Tuning a nanobody against a bacterial GTP cyclohydrolase

The target was a bacterial protein annotated as a GTP cyclohydrolase, and the chain used here may be just one domain of it. The site was a mostly helical patch that mixed aromatic and aliphatic side chains with polar ones, bordered by loops. The binder was a nanobody of 117 residues. All structures and binding outcomes described here came from a prediction model, and none was measured.

Target sequence: MFLIELTYIRDLAYIDSLLRAHNAFLQQHYDAGHFLFSGRKVPREGGLIVANFSSLQAAHEAIQQDPFYQYGAAEYRFIEFAPTRVHPDAQQQFEHVVNNN

Starting nanobody: QVQLAESGGGLVQPGGSLRLSCSASGGTFEDLLFGWYRQAPGKQRELVASIISGDDDSTNYADSVKGRFTISRDNVEKRVYLEMNNLKPEDTAVYYCNAWLGDSLYWGQGTQVTVSS

In silico complex, binder last:
Amino acid sequence: MFLIELTYIRDLAYIDSLLRAHNAFLQQHYDAGHFLFSGRKVPREGGLIVANFSSLQAAHEAIQQDPFYQYGAAEYRFIEFAPTRVHPDAQQQFEHVVNNN
Amino acid sequence: QVQLAESGGGLVQPGGSLRLSCSASGGTFEDLLFGWYRQAPGKQRELVASIISGDDDSTNYADSVKGRFTISRDNVEKRVYLEMNNLKPEDTAVYYCNAWLGDSLYWGQGTQVTVSS
């Protein structure tokens, strides 16, 4: 799995002009089962996406479809991690990505 | 709802220049976010350049074309342009214009650019 960190490199008015297109990109990858959850940083300096991709290359290729990438609005950092634990209340939603060994 | 049409492709020698044009109809032109993409045979479609309508300084370029290609828009003629200078054989591809209107993405049909001696 990947934690994808977005850091805004344009002002918020620029980011806001792209939000509808960015949200459509997010929805496509949620529908494909790639994105599990995402949100804005606090303070609003970027965002985080938790994503299930088979490789770093697949994660990079997906990000090339992001309007924030296409319009030079954000920089991206990718952190791969292997989930081993999940809160019991979310067990059913995440059991397919958690490795208990 | 938005229709895009590319023109200006063709055969050109290495080092030559070419100007692509993208006309847009439907929707409000000033609300469109434009990009140029290209696809060479057997390769994935890649971003070439993009321009945002709300800020005339807001252009973005792929590293491979930076300094050689220029994107611009004309809100009166409702066109987006790609000026391509110092063309190389690796620039050979089908070039696509696209546009975002809100959460909807629209593509043109493409125009062929061939750089060959």
């Amino acid at each position: 799995m990947f934690l994808i960190e977005l850091t805004y490199i344009r002002d918020l008015a620029y980011i806001d002009s792209l939000l509808r297109a960015h949200n459509a990109f997010l929805q496509q990858h949620y529908d494909a089962g790639h994105f599990l959850f995402s949100g804005r940083k606090v303070p609003r300096e970027g965002g985080l996406i938790v994503a299930n991709f088979s490789s770093l290359q697949a994660a990079h290729e997906a990000i090339q479809q992001d309007p924030f990438y296409q319009y030079g609005a954000a920089e991206y950092r990718f952190i791969e991690f292997a989930p081993t634990r999940v809160h019991p209340d979310a067990q059913q939603q995440f059991e397919h990505v958690v490795n208990n060994n | 709802q938005v229709q895009l049409a590319e023109s200006g492709g063709g055969l050109v020698q290495p080092g030559g220049s070419l100007r692509l044009s993208c006309s847009a109809s439907g929707g409000t032109f000033e609300d469109l976010l434009f990009g140029w993409y290209r696809q060479a045979p057997g390769k994935q479609r890649e971003l070439v350049a993009s321009i945002i309508s709300g800020d005339d300084d807001s252009t973005n370029y792929a590293d491979s074309v930076k300094g050689r290609f220029t994107i611009s828009r004309d809100n009166v003629e409702k066109r987006v342009y790609l000026e391509m200078n110092n063309l190389k054989p690796e620039d050979t591809a089908v070039y696509y214009c696209n546009a975002w209107l809100g959460d909807s993405l629209y593509w043109g049909q493409g125009t062929q650019v061939t750089v060959s001696s």

Residues are numbered sequentially along each chain, without an antibody numbering scheme. In the starting model, the target's Y71 was surrounded by the binder's L33 and F34 from CDR1, S50, I52 and N60 from CDR2, and W100 from CDR3. The neighboring target residue Q70 met framework residues Y37 and L47. Elsewhere, the binder's I52 lay against the target's Y14 and L18, and its D103 formed a salt bridge with the target's R20. A script chose substitutions in the nanobody, and each candidate was built on and compared with the best design so far, the incumbent.

The first candidate, G54S in CDR2, came out ahead in the prediction. Neither the glycine nor the serine held a steady contact with the target, so the contacts did not explain the gain. Serine allows fewer backbone conformations than glycine and may have steadied the loop. G54S was carried forward in the new incumbent.

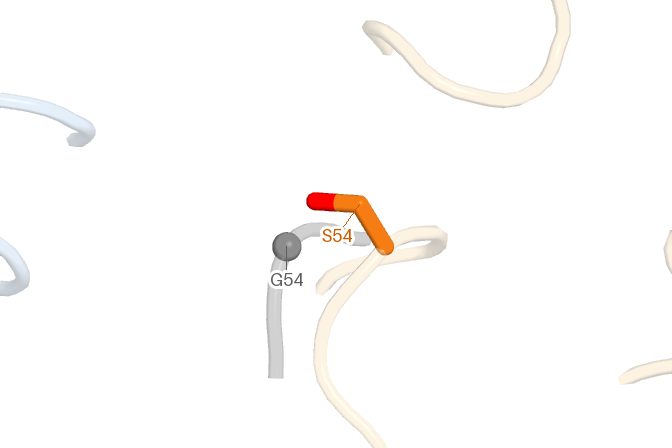
G54S, with no target residue near enough to draw; in the close-ups, the old side chain is gray, the new one orange and target residues blue. These views use one predicted model apiece and draw its polar contacts as dashes; the text follows the consensus of the predictions, so the two can differ.

L33Y, in CDR1, sent computed binding sharply down. The leucine had rested against the target's L18 and Y71 while its backbone hydrogen-bonded to Y71. With tyrosine, the model could not place the nanobody with confidence. A long, rigid ring may have been a poor match for the space that leucine filled.

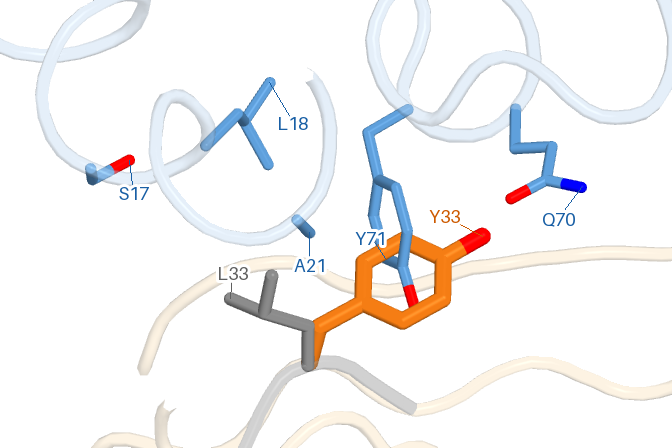
L33Y laid onto the earlier design's pose, with target residues S17, L18, A21, Q70 and Y71.

The CDR2 substitution I51W scored far below the incumbent. The isoleucine had only grazed the target's Y71, and the variant had no reliable docked arrangement. This position usually points into a nanobody's core, so tryptophan may have distorted the strand carrying the binder's S50 and I52.

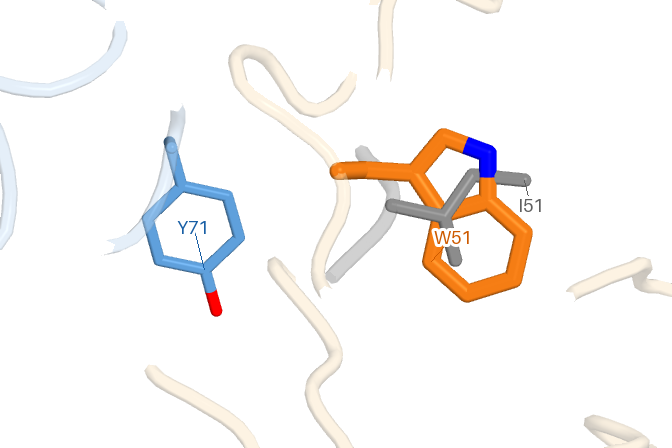
I51W laid onto the earlier design's pose, with the target's Y71.

L33P was computed to be strongly unfavorable. No convincing complex emerged to replace the one in which leucine met the target's L18 and Y71. Proline cannot reach as far as leucine, and it constrains the backbone and lacks an amide hydrogen. Those are plausible liabilities at a position that used both its side chain and its backbone.

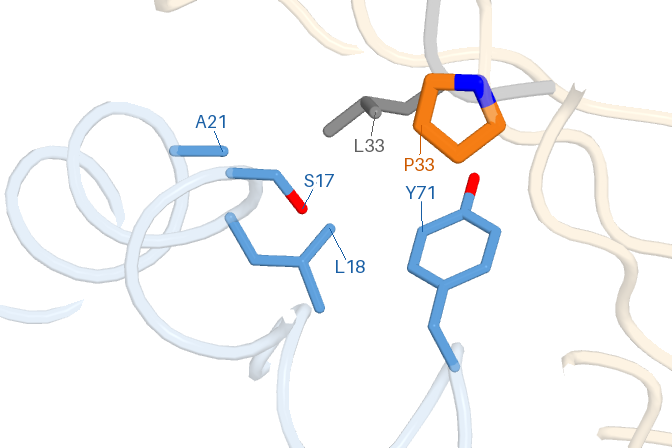
L33P with target residues S17, L18, A21 and Y71.

With S58Y in CDR2, computed binding fell steeply. The serine had sat at the rim of the site, lightly brushing the target's R10 and Y14. Tyrosine can in principle stack against either kind of side chain, but the variant's placement was uncertain. There may have been too little room for a ring.

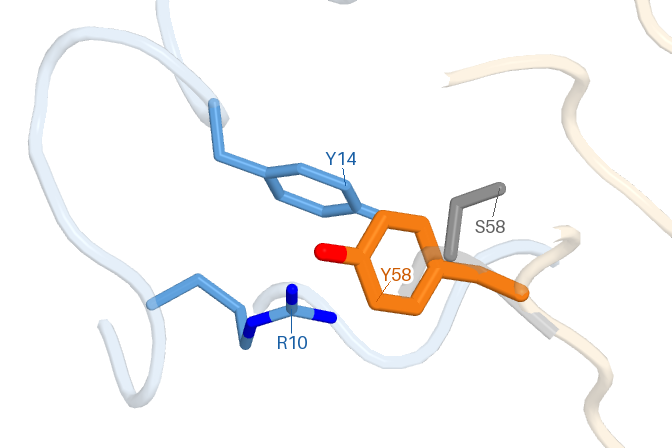
S58Y with target residues R10 and Y14.

S50T, also in CDR2, was superior by the score. The serine had hydrogen-bonded to the backbone of the target's Q70 and lain against Y71. Threonine kept both interactions and added packing against Q70, and the binder's Y37 also settled against that glutamine. The extra methyl group probably filled a little space without costing the hydroxyl its partner. The incumbent now carried both G54S and S50T.

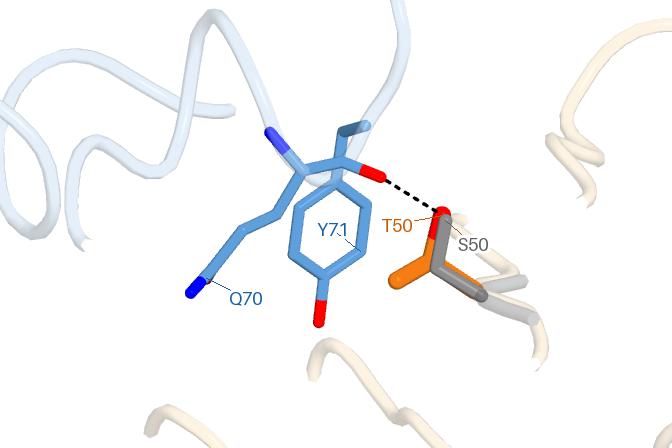
S50T with target residues Q70 and Y71.

In CDR3, D103L came out far behind in the prediction. The aspartate had paired with the target's R20, and without it the model found no trustworthy pose. Leucine is of similar size but uncharged, so the likely cost was leaving the arginine without its negative partner.

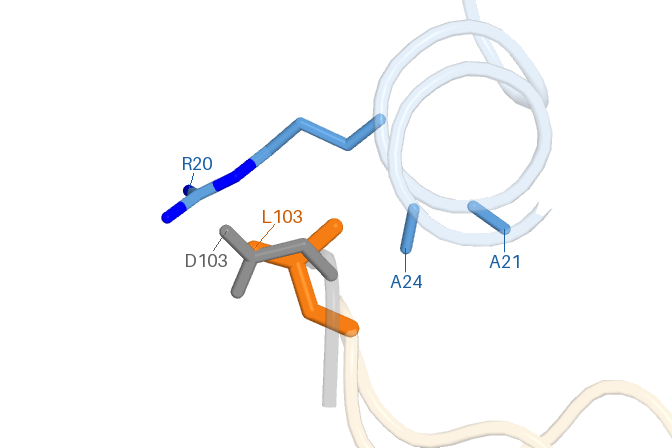
D103L with target residues R20, A21 and A24.

S58V scored below the incumbent. Valine made firmer contact with the target's Y14 than serine had, but the binder's D57 lost its backbone hydrogen bond to the target's R10, and the binder's N60 came away from the target's G72. Together with the tyrosine result, this suggested that extra bulk at position 58 disturbed the neighboring contacts more than it helped locally.

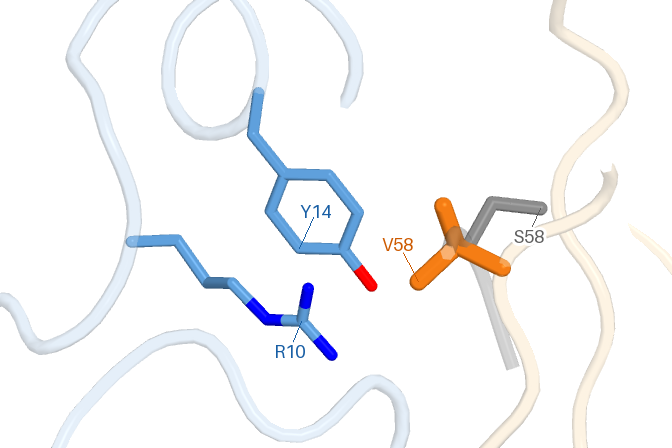
S58V with target residues R10 and Y14.

Computed binding dropped heavily with F34A in CDR1, and the model no longer settled on a pose. The phenylalanine had engaged the target only through a backbone hydrogen bond to Y71, which alanine could in principle also make. The ring therefore probably worked within the nanobody, supporting the loop that presented that backbone.

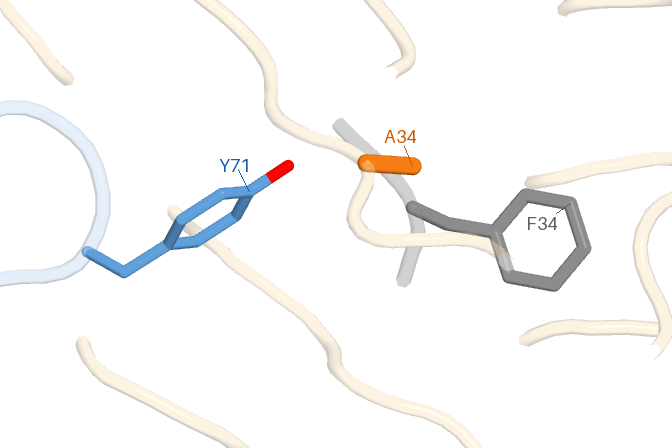
F34A with the target's Y71.

The candidate carrying L33I was far inferior by the score. Isoleucine still lay against the target's Y71, but the packing on L18 and the backbone hydrogen bond to Y71 were gone, as was the contact between the binder's N60 and the target's G72. Isoleucine has the same atoms as leucine but branches closer to the backbone. Since tyrosine and proline had also fared badly, position 33 appeared to need leucine's particular shape, beyond simple hydrophobicity.

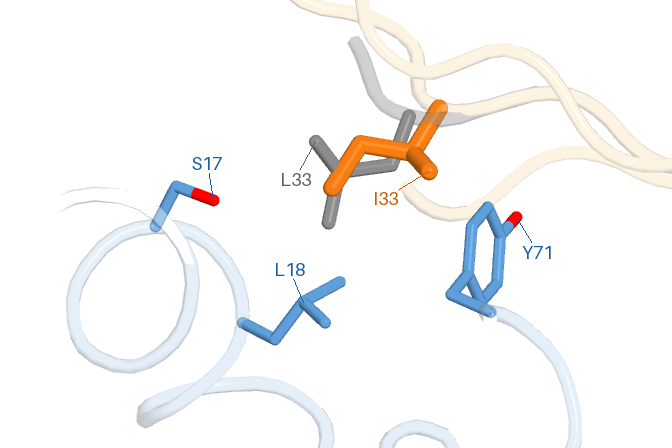
L33I with target residues S17, L18 and Y71.

G102W, in CDR3, was computed to be unfavorable. The glycine had made only glancing contact with the target's R20 and A21. Tryptophan pressed against R20 and gained a backbone-to-backbone hydrogen bond with A21, but the salt bridge from the binder's D103 to R20 disappeared. The new contacts seemed not to repay the loss of the charge pair.

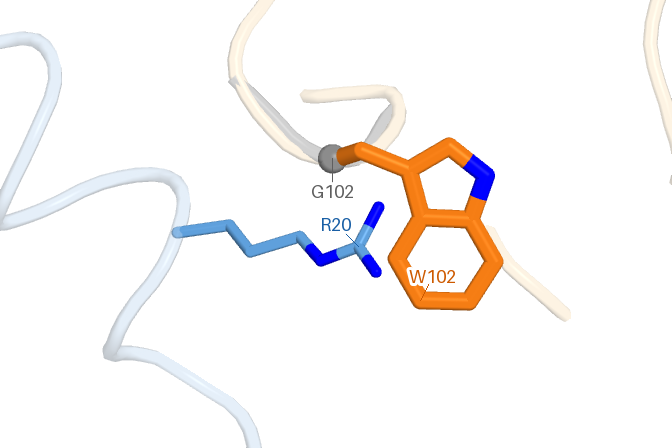
G102W with the target's R20.

G35I, in CDR1, finished far behind in the prediction. The glycine had been just within reach of the target's Y71, and the isoleucine variant could not be docked with confidence. Having no side chain may have been useful here, leaving room for the tyrosine and the binder residues around it.

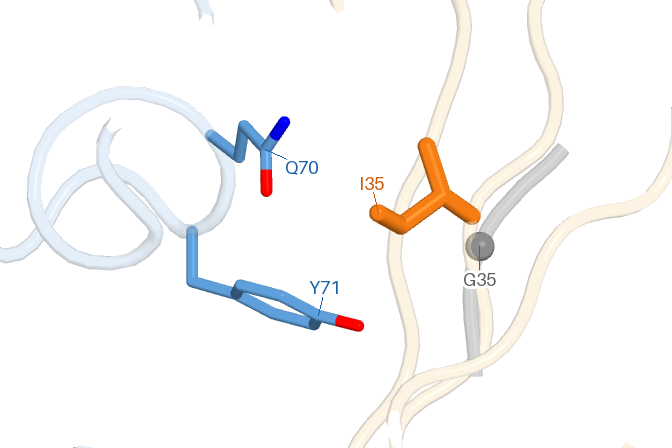
G35I with target residues Q70 and Y71.

F34E also lowered computed binding by a wide margin. As with alanine, no dependable pose remained in which to look for the backbone hydrogen bond to the target's Y71. Glutamate would have put a charge where the ring was probably buried. Both results fit a need for a large hydrophobic side chain supporting CDR1.

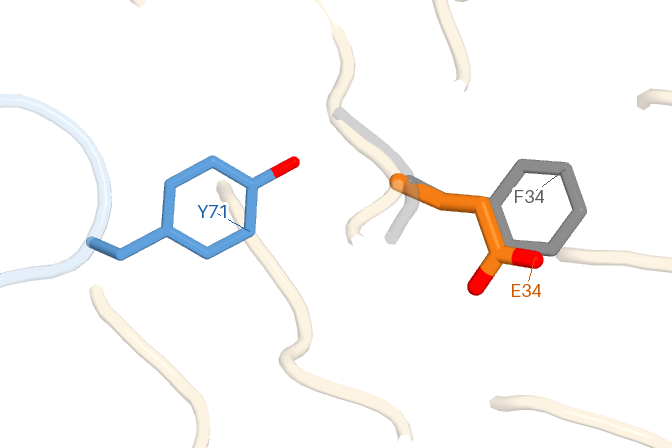
F34E laid onto the earlier design's pose, with the target's Y71.

Computed binding went down with I52K in CDR2. The isoleucine had touched the target's Y14, L18 and Y71. Lysine kept Y14 and found a hydrogen bond to the target's S17, but it gave up L18 and Y71, and the binder's N60 lost contact with the target's G72. A long, charged side chain seemed ill suited to this largely nonpolar spot.

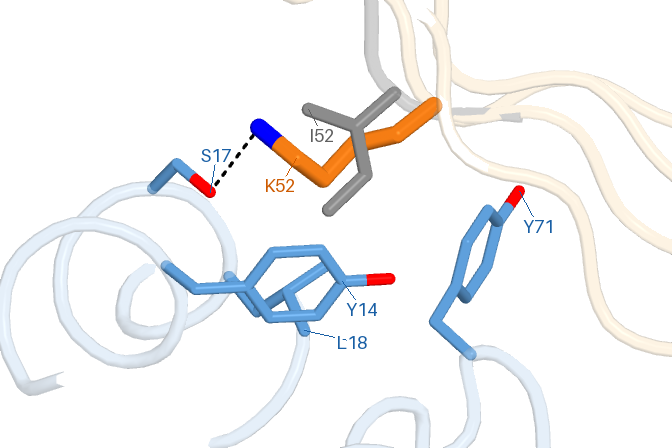
I52K with target residues Y14, S17, L18 and Y71.

T59S, in CDR2, scored about level with the incumbent and was not kept. The threonine had only skimmed the target's R10, and the serine made no lasting contact. The methyl group evidently contributed little at this peripheral position.

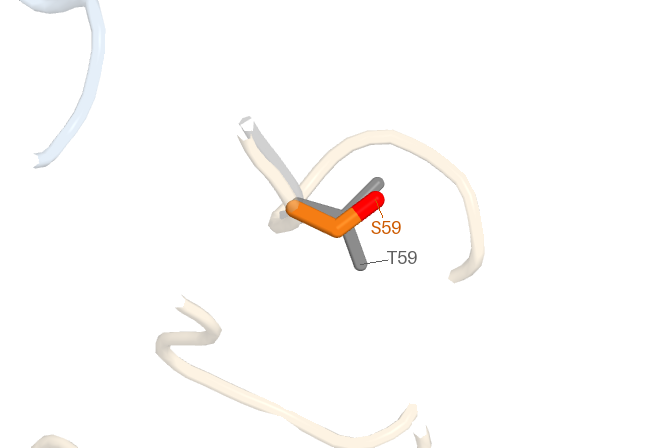
T59S, with no target residue near enough to draw.

I52S left computed binding essentially unchanged, and the incumbent stayed. Serine lost the contact with the target's L18 but remained against Y14 and Y71. Position 52 thus did not require a large hydrophobic residue. The trouble with lysine more likely lay in its length or charge, and in the accompanying loss of contact with Y71.

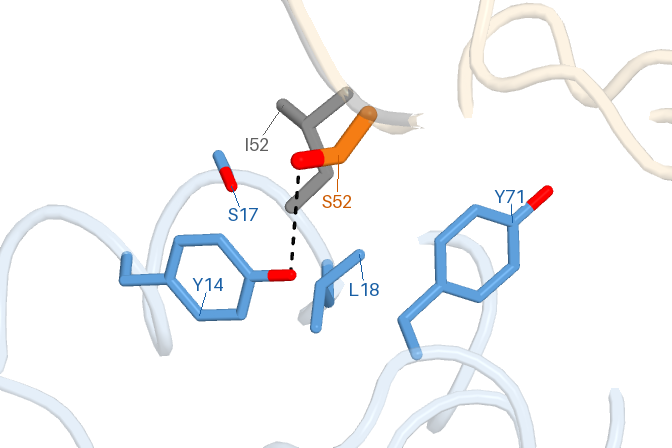
I52S with target residues Y14, S17, L18 and Y71.

D103K, in CDR3, scored far below the incumbent, and the model had no confidence in its placement. It replaced the acidic partner of the target's R20 with a positive charge that would be expected to repel the arginine. Neutral leucine had also done very poorly, which pointed to the missing carboxylate as the shared problem.

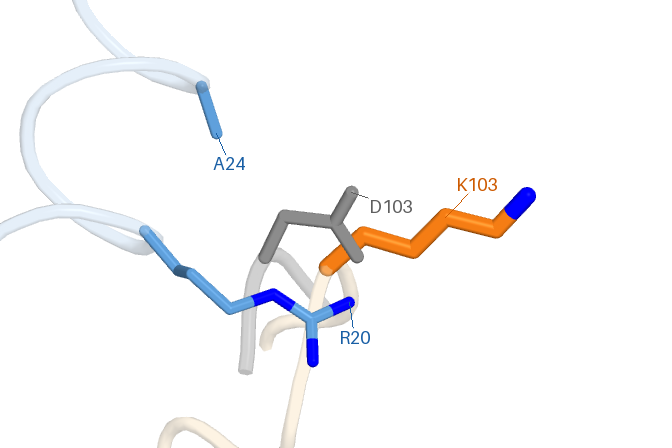
D103K laid onto the earlier design's pose, with target residues R20 and A24.

The best design overall carried G54S and S50T. It came out far ahead of the starting nanobody in the prediction, and its interface was modelled with confidence.

Final nanobody: QVQLAESGGGLVQPGGSLRLSCSASGGTFEDLLFGWYRQAPGKQRELVATIISSDDDSTNYADSVKGRFTISRDNVEKRVYLEMNNLKPEDTAVYYCNAWLGDSLYWGQGTQVTVSS

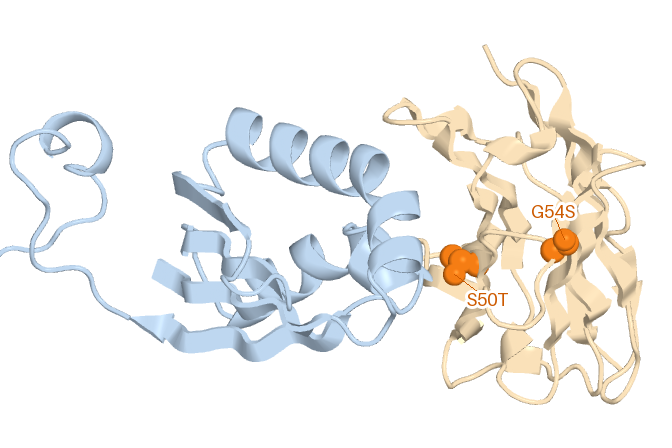
The final complex, with the target in pale blue, the binder in pale orange and the side chains that differ from the start as orange spheres.

The predictions favored a binder that fitted closely around the target's Q70 and Y71. On the binder, that meant leucine at 33 to reach the target's L18 and Y71, phenylalanine at 34 as a probable support for the backbone hydrogen bonds to Y71, and glycine at 35. At 50, threonine was preferred to serine, supplying both a hydroxyl for the Q70 backbone and a methyl for packing. The binder's Y37, L47 and N60 completed this region, and its W100 covered the target's A21, A24 and P67, although none of these was varied.

At the edges, the models favored an acidic side chain at binder position 103 facing the target's R20, and they also paired the binder's D57 with the target's R10. Position 52 accepted isoleucine or serine, 59 accepted threonine or serine, and 54 did better with serine than glycine despite making no steady contact. The predictions argued against added bulk at 35, 51, 58 and 102, lysine at 52, and reshaping or removing the side chains at 33, 34 and 103. New contacts that displaced existing hydrogen bonds or the salt bridge to R20 were computed to be poor trades.